The target is an ASCH domain-containing protein from Bacteroidota.

Target sequence: MNQKEIGKHSVKALWSSFLEKNPDNKNKEVPISFYFCDNKKDADECAELVVKGIKRATATSLWWFEKNNEKLPKIGDQYIVTDWNGNAKAIIETTKIEQIPYNKITSEFAKIEGEGDKSLEYWKRVHKDYYTREMKPFNEQFDENMIIVCEQFKTIYLK

Starting binder sequence: QKEIEVAARVFEDSNGEKYTSLFIKDKDGKSAQLYLYFPGLKSISEADIKAEIEAAFAAGSRGRLSELSEEVLNAAVKVVLEHKDELLQ

Computed backbone of the complex, before any changes:
């Protein structure tokens, strides 16, 4: 069975289940689905943290939005979080957005993002490594002043 | 005139397994970010690369690219092939 079709089924099923219990949303189209990070282990772990209510934020470089011609997020945007294989795990809704230079990220934000030991030191190390990997295919270098799109979100539905 | 953009780089994940970060953008500016794994292979063919790109894309690519045209897929395969020796190290 095609993994894209399995993932599409799980995303549509989760959304339909959500709409059944939340009819005020019945006119909304299925949200974009995505997994976190750039590898299976981290993507699956991040999805689990969302399901457990531990991960409540994400930090996407402004560089990525520009490289991909994507619009910046706005408050109220809804997304479906999946695992690495595209299996739907949660529906989230953006509640706060800030554009913050990497070198100005706070320990409070690191705690809300909830990864690893939730420390700022852990946050800065893993995110620097991630943004560096993101930019290396284009021969671009990490810069401590690069702008990070810091999104806080709430989980509005679990399967 | 817009061109197809393909960029790739080999990395190691937290488990020490190698993977390829593959970015593709079609002539309409729609992009996908894919992550390719070739576990257990002693050699990597064009067919192996095509299959993994298609599997990664089917699993849910990040970006707005909705389909892999033959032109885009062939361009991506060519760029990933340039890295095959890194993948086999």
């Amino acid at each position: 069975m095609n993994q894209k079709e399995i993932g599409k089924h799980s995303v549509k099923a989760l959304w339909s289940s959500f709409l059944e219990k939340n009819p005020d949303n019945k006119n909304k189209e299925v949200p974009i689905s995505f997994y976190f990070c750039d590898n299976k282990k981290d993507a699956d772990e991040c999805a689990e943290l969302v399901v457990k209510g531990i991960k409540r934020a994400t930090a996407t470089s402004l560089w990525w939005f520009e490289k991909n011609n994507e619009k910046l997020p706005k408050i109220g945007d809804q997304y479906i979080v999946t695992d690495w294989n595209g299996n739907a795990k949660a529906i989230i809704e953006t509640t706060k957005i800030e554009q913050i230079p990497y070198n100005k990220i706070t320990s409070e934000f690191a705690k809300i993002e909830g990864e690893g030991d939730k420390s700022l030191e852990y946050w800065k190390r893993v995110h620097k490594d991630y943004y560096t990997r993101e930019m290396k295919p284009f021969n671009e270098q990490f810069d401590e002043n690069m702008i990070i799109v810091c999104e806080q979100f709430k989980t509005i539905y679990l399967k | 005139q817009k061109e197809i953009e393909v960029a790739a780089r080999v990395f190691e994940d937290s488990n020490g397994e190698k993977y390829t970060s593959l970015f593709i953008k079609d002539k309409d500016g729609k992009s996908a970010q894919l992550y390719l794994y070739f576990p257990g292979l002693k050699s990597i063919s064009e067919a192996d690369i095509k299959a993994e790109i298609e599997a990664a894309f089917a699993a849910g690519s990040r970006g707005r690219l909705s389909e892999l045209s033959e032109e885009v897929l062939n361009a991506a395969v060519k760029v990933v092939l340039e890295h095959k020796d890194e993948l086999l190290q």

All structures and outcomes here are computed rather than measured, so every effect on binding is a prediction.

## Trial 1

Problem: Binder N15 touches target K41, and binder Y35 lies against target Y35, D38 and W84. What does N15D/Y35N do?

Solution: Predicted binding is weaker, with no reliable bound arrangement. Losing the aromatic ring may matter, but the two changes are not separated here. The start remains the running best, which only a predicted gain replaces.

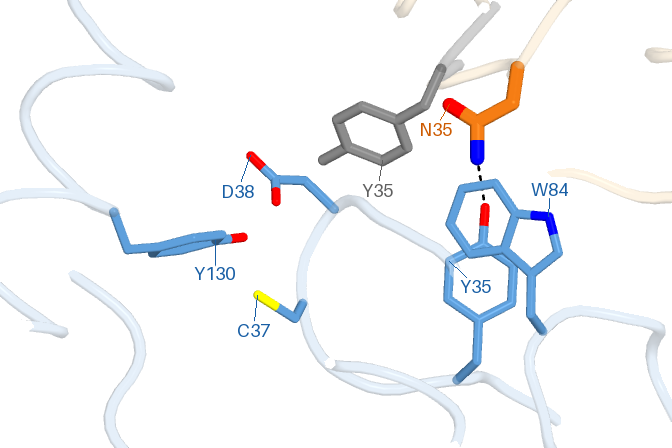
Binder Y35N near target Y35, D38 and W84, with the old side chain gray, the new one orange and target residues blue. Dashes in these pictures mark polar contacts in a single prediction; the text follows the consensus of the predictions, so the two can differ.

## Trial 2

Problem: Binder Y19, on strand 2, hydrogen-bonds to target D38 and R133, while binder loop residue Y37 touches target W84. How does Y19N/Y37S fare?

Solution: Predicted binding is about the same. N19 bonds to the target D38 backbone, and S37 has no lasting partner. New bonds from binder S14 and N15 to target D42 and N39 may compensate.

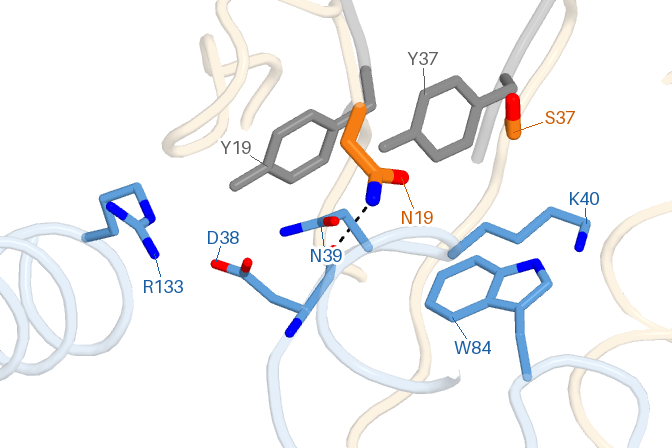
Binder Y19N/Y37S near target D38, W84 and R133.

## Trial 3

Problem: What if Y19H alone replaces the tyrosine bonded to target D38 and R133?

Solution: The modelled interface holds level. H19 rests against target N39 and W84, and binder S14 bonds to target K41, suggesting an even exchange of contacts.

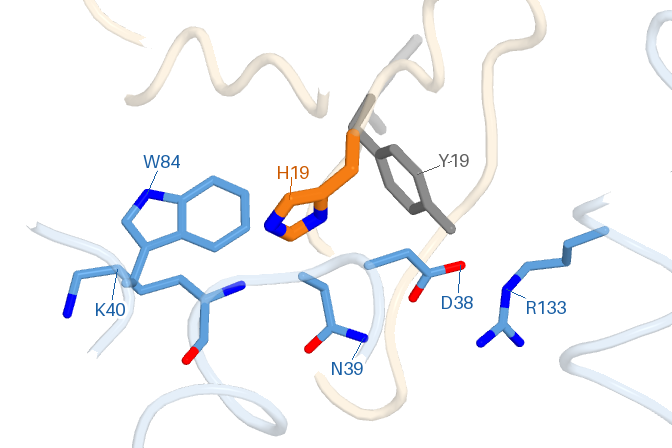
Binder Y19H near target D38, N39, W84 and R133.

## Trial 4

Problem: Binder S21, on strand 2, just grazes target P137. What follows from S21H?

Solution: The variant is predicted to bind more weakly and cannot be placed with confidence. A bulky ring may not fit where serine does.

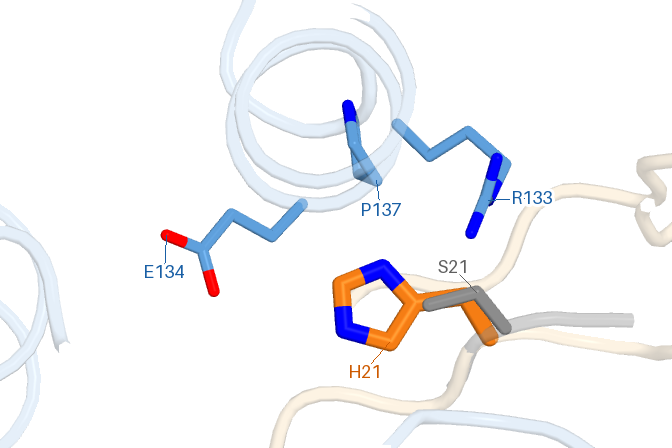
Binder S21H near target R133, E134 and P137.

## Trial 5

Problem: Binder F23, also on strand 2, sits against target K67 and F138. How does F23I compare?

Solution: It is a predicted loss, with no dependable binding geometry. Isoleucine is hydrophobic too, but probably lacks the ring's reach and flat face.

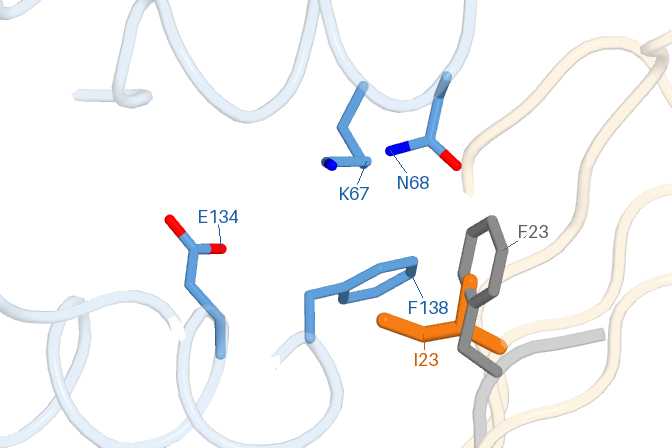
Binder F23I near target K67 and F138.

## Trial 6

Problem: Binder R9, on strand 1, touches target K136 and P137 and hydrogen-bonds to the K136 backbone. What does R9A do?

Solution: Predicted binding is much stronger, and R9A joins the running best. Alanine loses the bond but still touches both residues. The contacts alone do not explain the gain; removing a flexible, positive side chain beside a lysine may help.

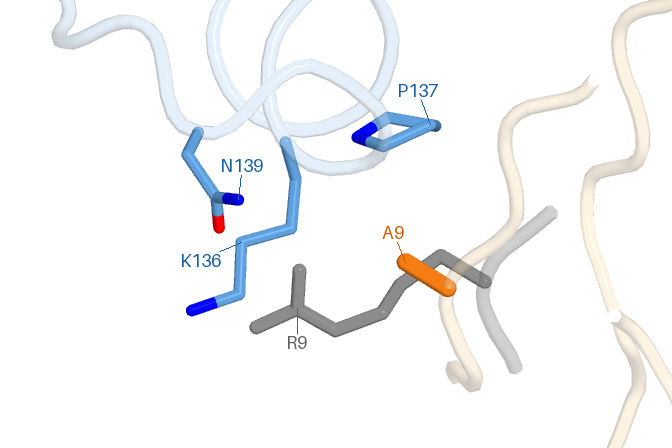
Binder R9A near target K136 and P137.

## Trial 7

Problem: Binder Y35, on strand 3, now contacts target D38 and W84. What is the effect of Y35D?

Solution: The modelled interface deteriorates sharply, leaving no trustworthy placement. The change likely sacrifices aromatic packing while setting a negative charge beside target D38.

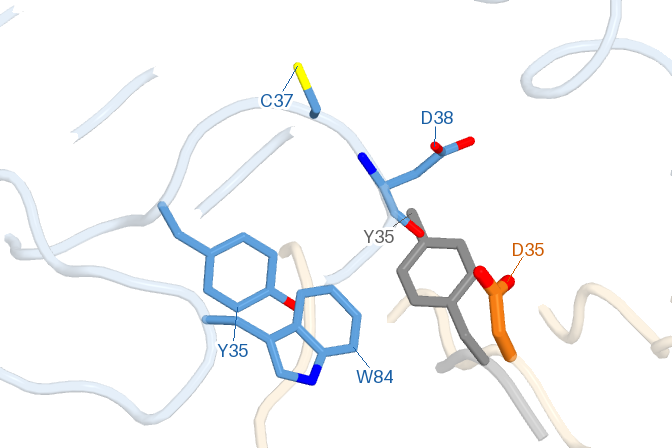
Binder Y35D near target Y35, D38 and W84.

## Trial 8

Problem: Binder F11, on strand 1, lies against target R133 and K136, and binder F23 against target K67 and F138. How does F11Q/F23Y fare?

Solution: This variant is predicted to bind more tightly, and both changes carry forward. Each keeps its packing, while Q11 hydrogen-bonds to the target R133 backbone and Y23 to target N68. The added bonds plausibly help, though neither change can be credited alone.

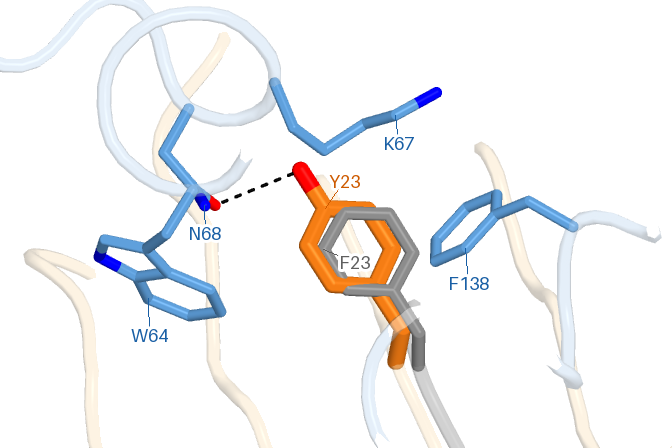
Binder F23Y near target K67, N68 and F138.

## Trial 9

Problem: Binder Q33, on strand 3, touches target W64. What does Q33R bring?

Solution: Predicted binding is essentially unchanged. R33 keeps that contact and reaches target E134, bonding to its backbone. Binder Y23 loses its bond to target N68, which may offset this.

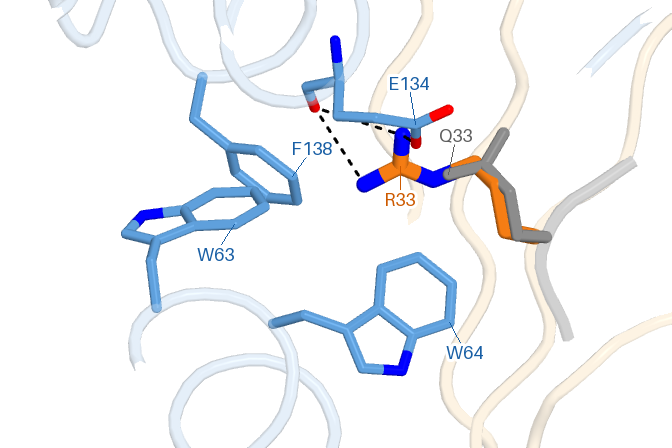
Binder Q33R near target W64 and E134.

## Trial 10

Problem: On strand 1, binder A7 meets target P137 and F138, and binder D13 meets target N39. What follows from A7W/D13H?

Solution: The result is a large predicted loss, without a credible bound structure. Tryptophan may overcrowd the alanine's site, although D13H could also contribute.

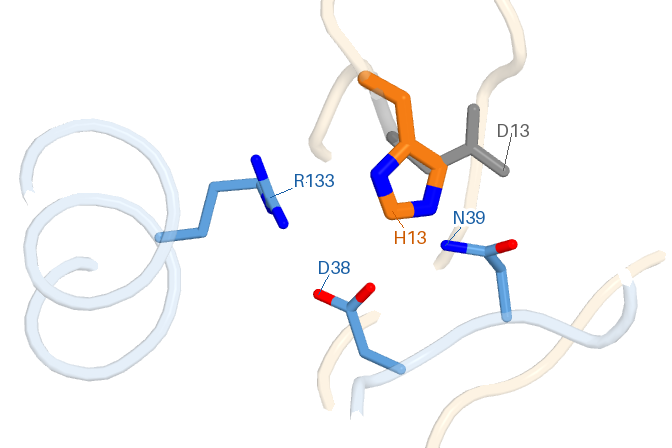
Binder D13H near target D38, N39 and R133.

## Trial 11

Problem: Binder Y35 rests against target Y35, D38 and W84. What does Y35N do by itself?

Solution: Predicted binding is weaker. N35 bonds to the target D38 backbone but gives up the ring's contacts, and binder Y19 loses its bond to target R133. A polar bond seems a poor substitute for aromatic packing here.

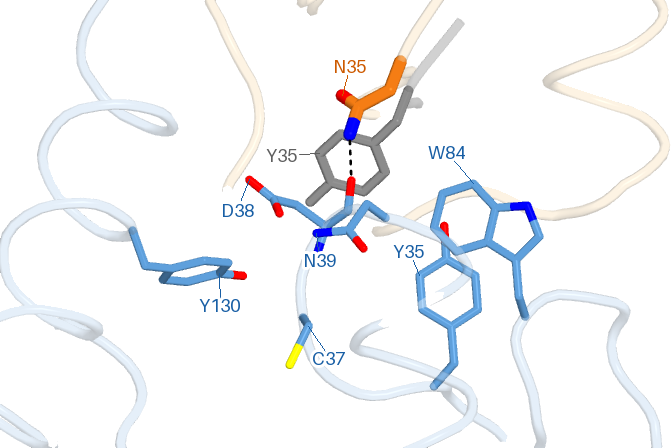
Binder Y35N near target Y35, D38 and W84.

## Trial 12

Problem: Binder A7 presents a methyl group to target P137 and F138. How does A7Y compare?

Solution: The modelled interface deteriorates. Y7 touches the same residues, so the contacts give no clear cause, but limited room would fit both this result and trial 10.

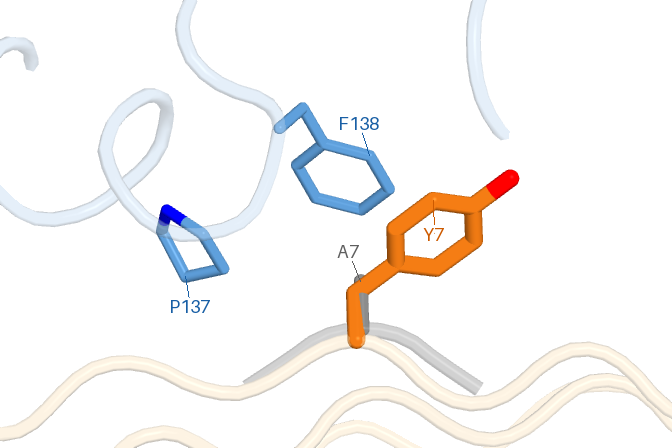
Binder A7Y near target P137 and F138.

## Trial 13

Problem: Binder Q11 touches target R133 and K136 and bonds to the R133 backbone, while binder S21 brushes target P137. What does Q11Y/S21L do?

Solution: The variant is predicted to bind far more weakly. Y11 keeps the glutamine's contacts and L21 meets target R133, but binder D13 and S14 lose hold of target N39. Crowding at position 21 would agree with S21H, though leucine is not tested alone.

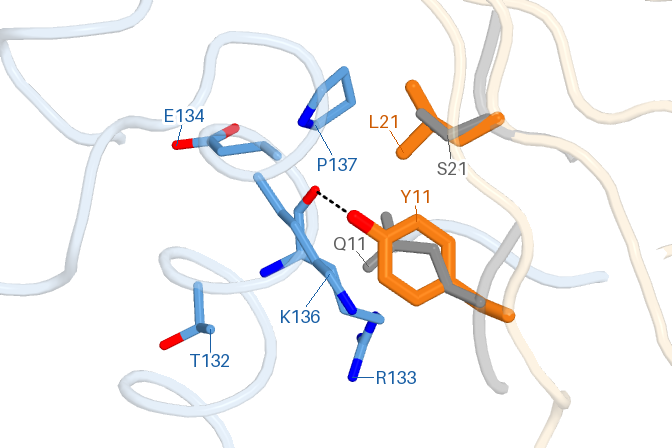
Binder Q11Y/S21L near target R133, K136 and P137.

## Trial 14

Problem: Binder D13 touches target N39. Binder loop residue R62 contacts target W64, hydrogen-bonds to Y130 and forms a salt bridge with E134. How does D13S/R62Q fare?

Solution: Predicted binding stays about level. S13 still touches target N39, and Q62 bonds to the target Y35 backbone instead, so the salt bridge appears replaceable.

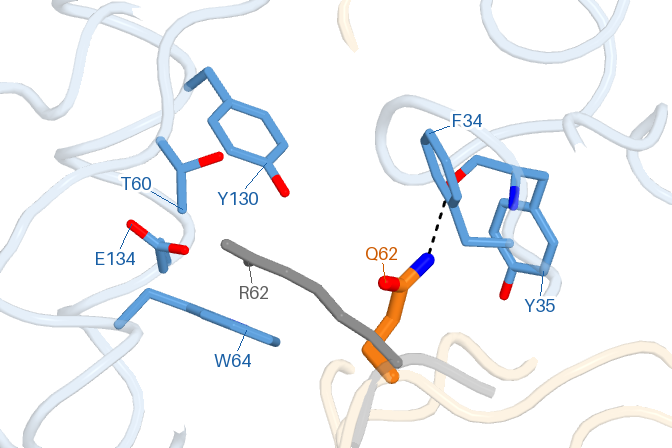
Binder R62Q near target Y35, W64, Y130 and E134.

## Trial 15

Problem: Binder S66 lies in a loop with no persistent target contact. What is the effect of S66P?

Solution: It is a predicted gain, and S66P enters the running best. Proline has no steady partner either, but binder Q33 gains contact with target W63 and bonds to target N68 and the E134 backbone, while binder Y23 releases N68. Proline may act indirectly by stiffening the loop.

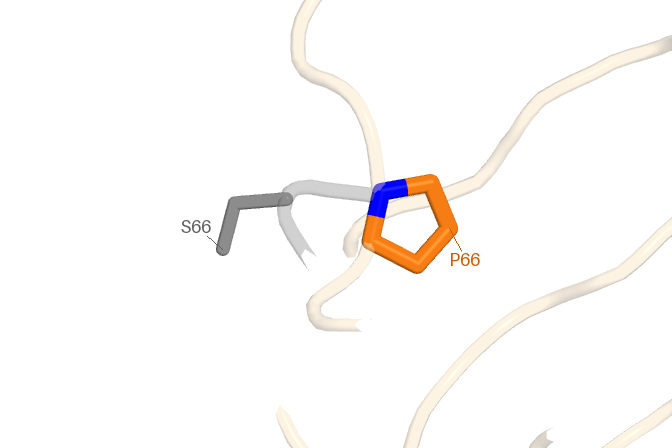
Binder S66P, with no target residue near enough to draw.

## Trial 16

Problem: Binder loop residue N15 bonds to target N39 and touches K41, while binder A56, on helix 1, has no regular target partner. What does N15S/A56E do?

Solution: Predicted binding is weaker, despite a salt bridge from E56 to target K4. S15 only skims target K41, and binder Q33 loses target W63 and N68. These losses may outweigh the bridge, but neither change is isolated.

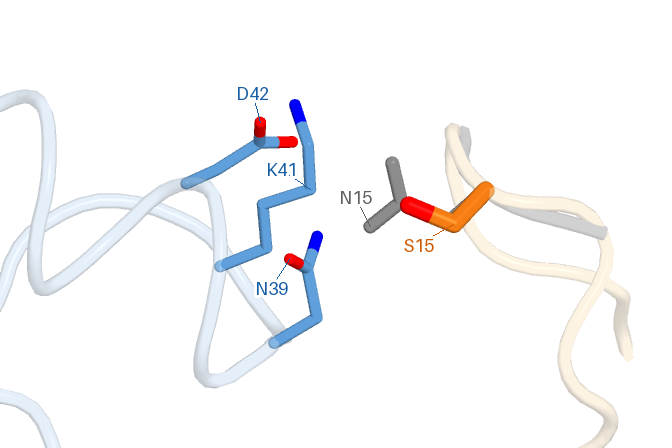
Binder N15S near target N39, K41 and D42.

## Trial 17

Problem: Binder loop residue S14 hydrogen-bonds to target D42. What follows from S14G?

Solution: Predicted binding is much the same, so the running best stands. G14 makes only glancing contact with target N39 and R133, suggesting that the serine's bond adds little.

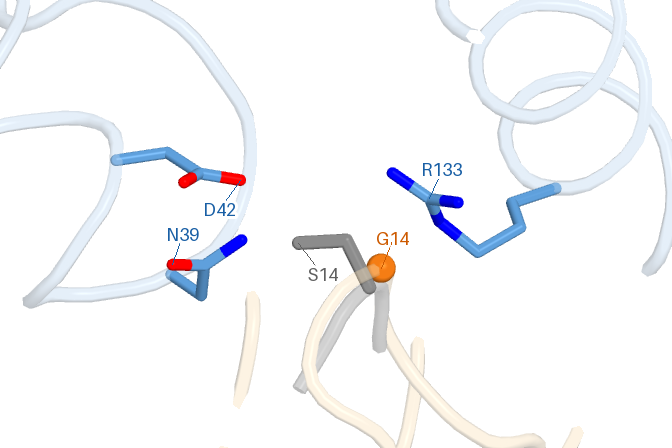
Binder S14G near target N39, D42 and R133.

## The overall best

The best design carries R9A/F11Q/F23Y/S66P. It is predicted to bind far more tightly than the start, with a confidently modelled interface.

Final binder sequence: QKEIEVAAAVQEDSNGEKYTSLYIKDKDGKSAQLYLYFPGLKSISEADIKAEIEAAFAAGSRGRLPELSEEVLNAAVKVVLEHKDELLQ

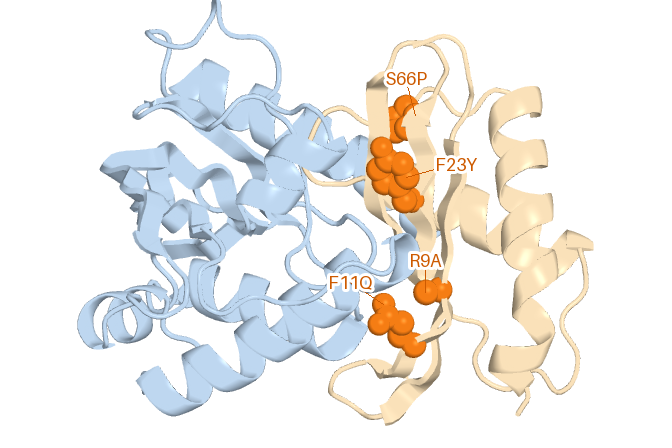
The final complex, with the target pale blue, the binder pale orange and side chains that differ from the start as orange spheres.

The predictions favor aromatic rings at binder position 35, against target Y35, D38 and W84, and at position 23, against target K67 and F138. Near target P137 they favor small binder side chains: A7, A9 and S21. Binder Q11 and Y23 are favored as a pair, as is proline at loop position 66, and N15 may be worth keeping for target N39 and K41. Binder positions 14, 19, 33, 37 and 62 tolerate the changes tried.

The models argue against bulk at binder positions 7 and 21, arginine at 9, isoleucine at 23, and small polar or acidic residues at 35.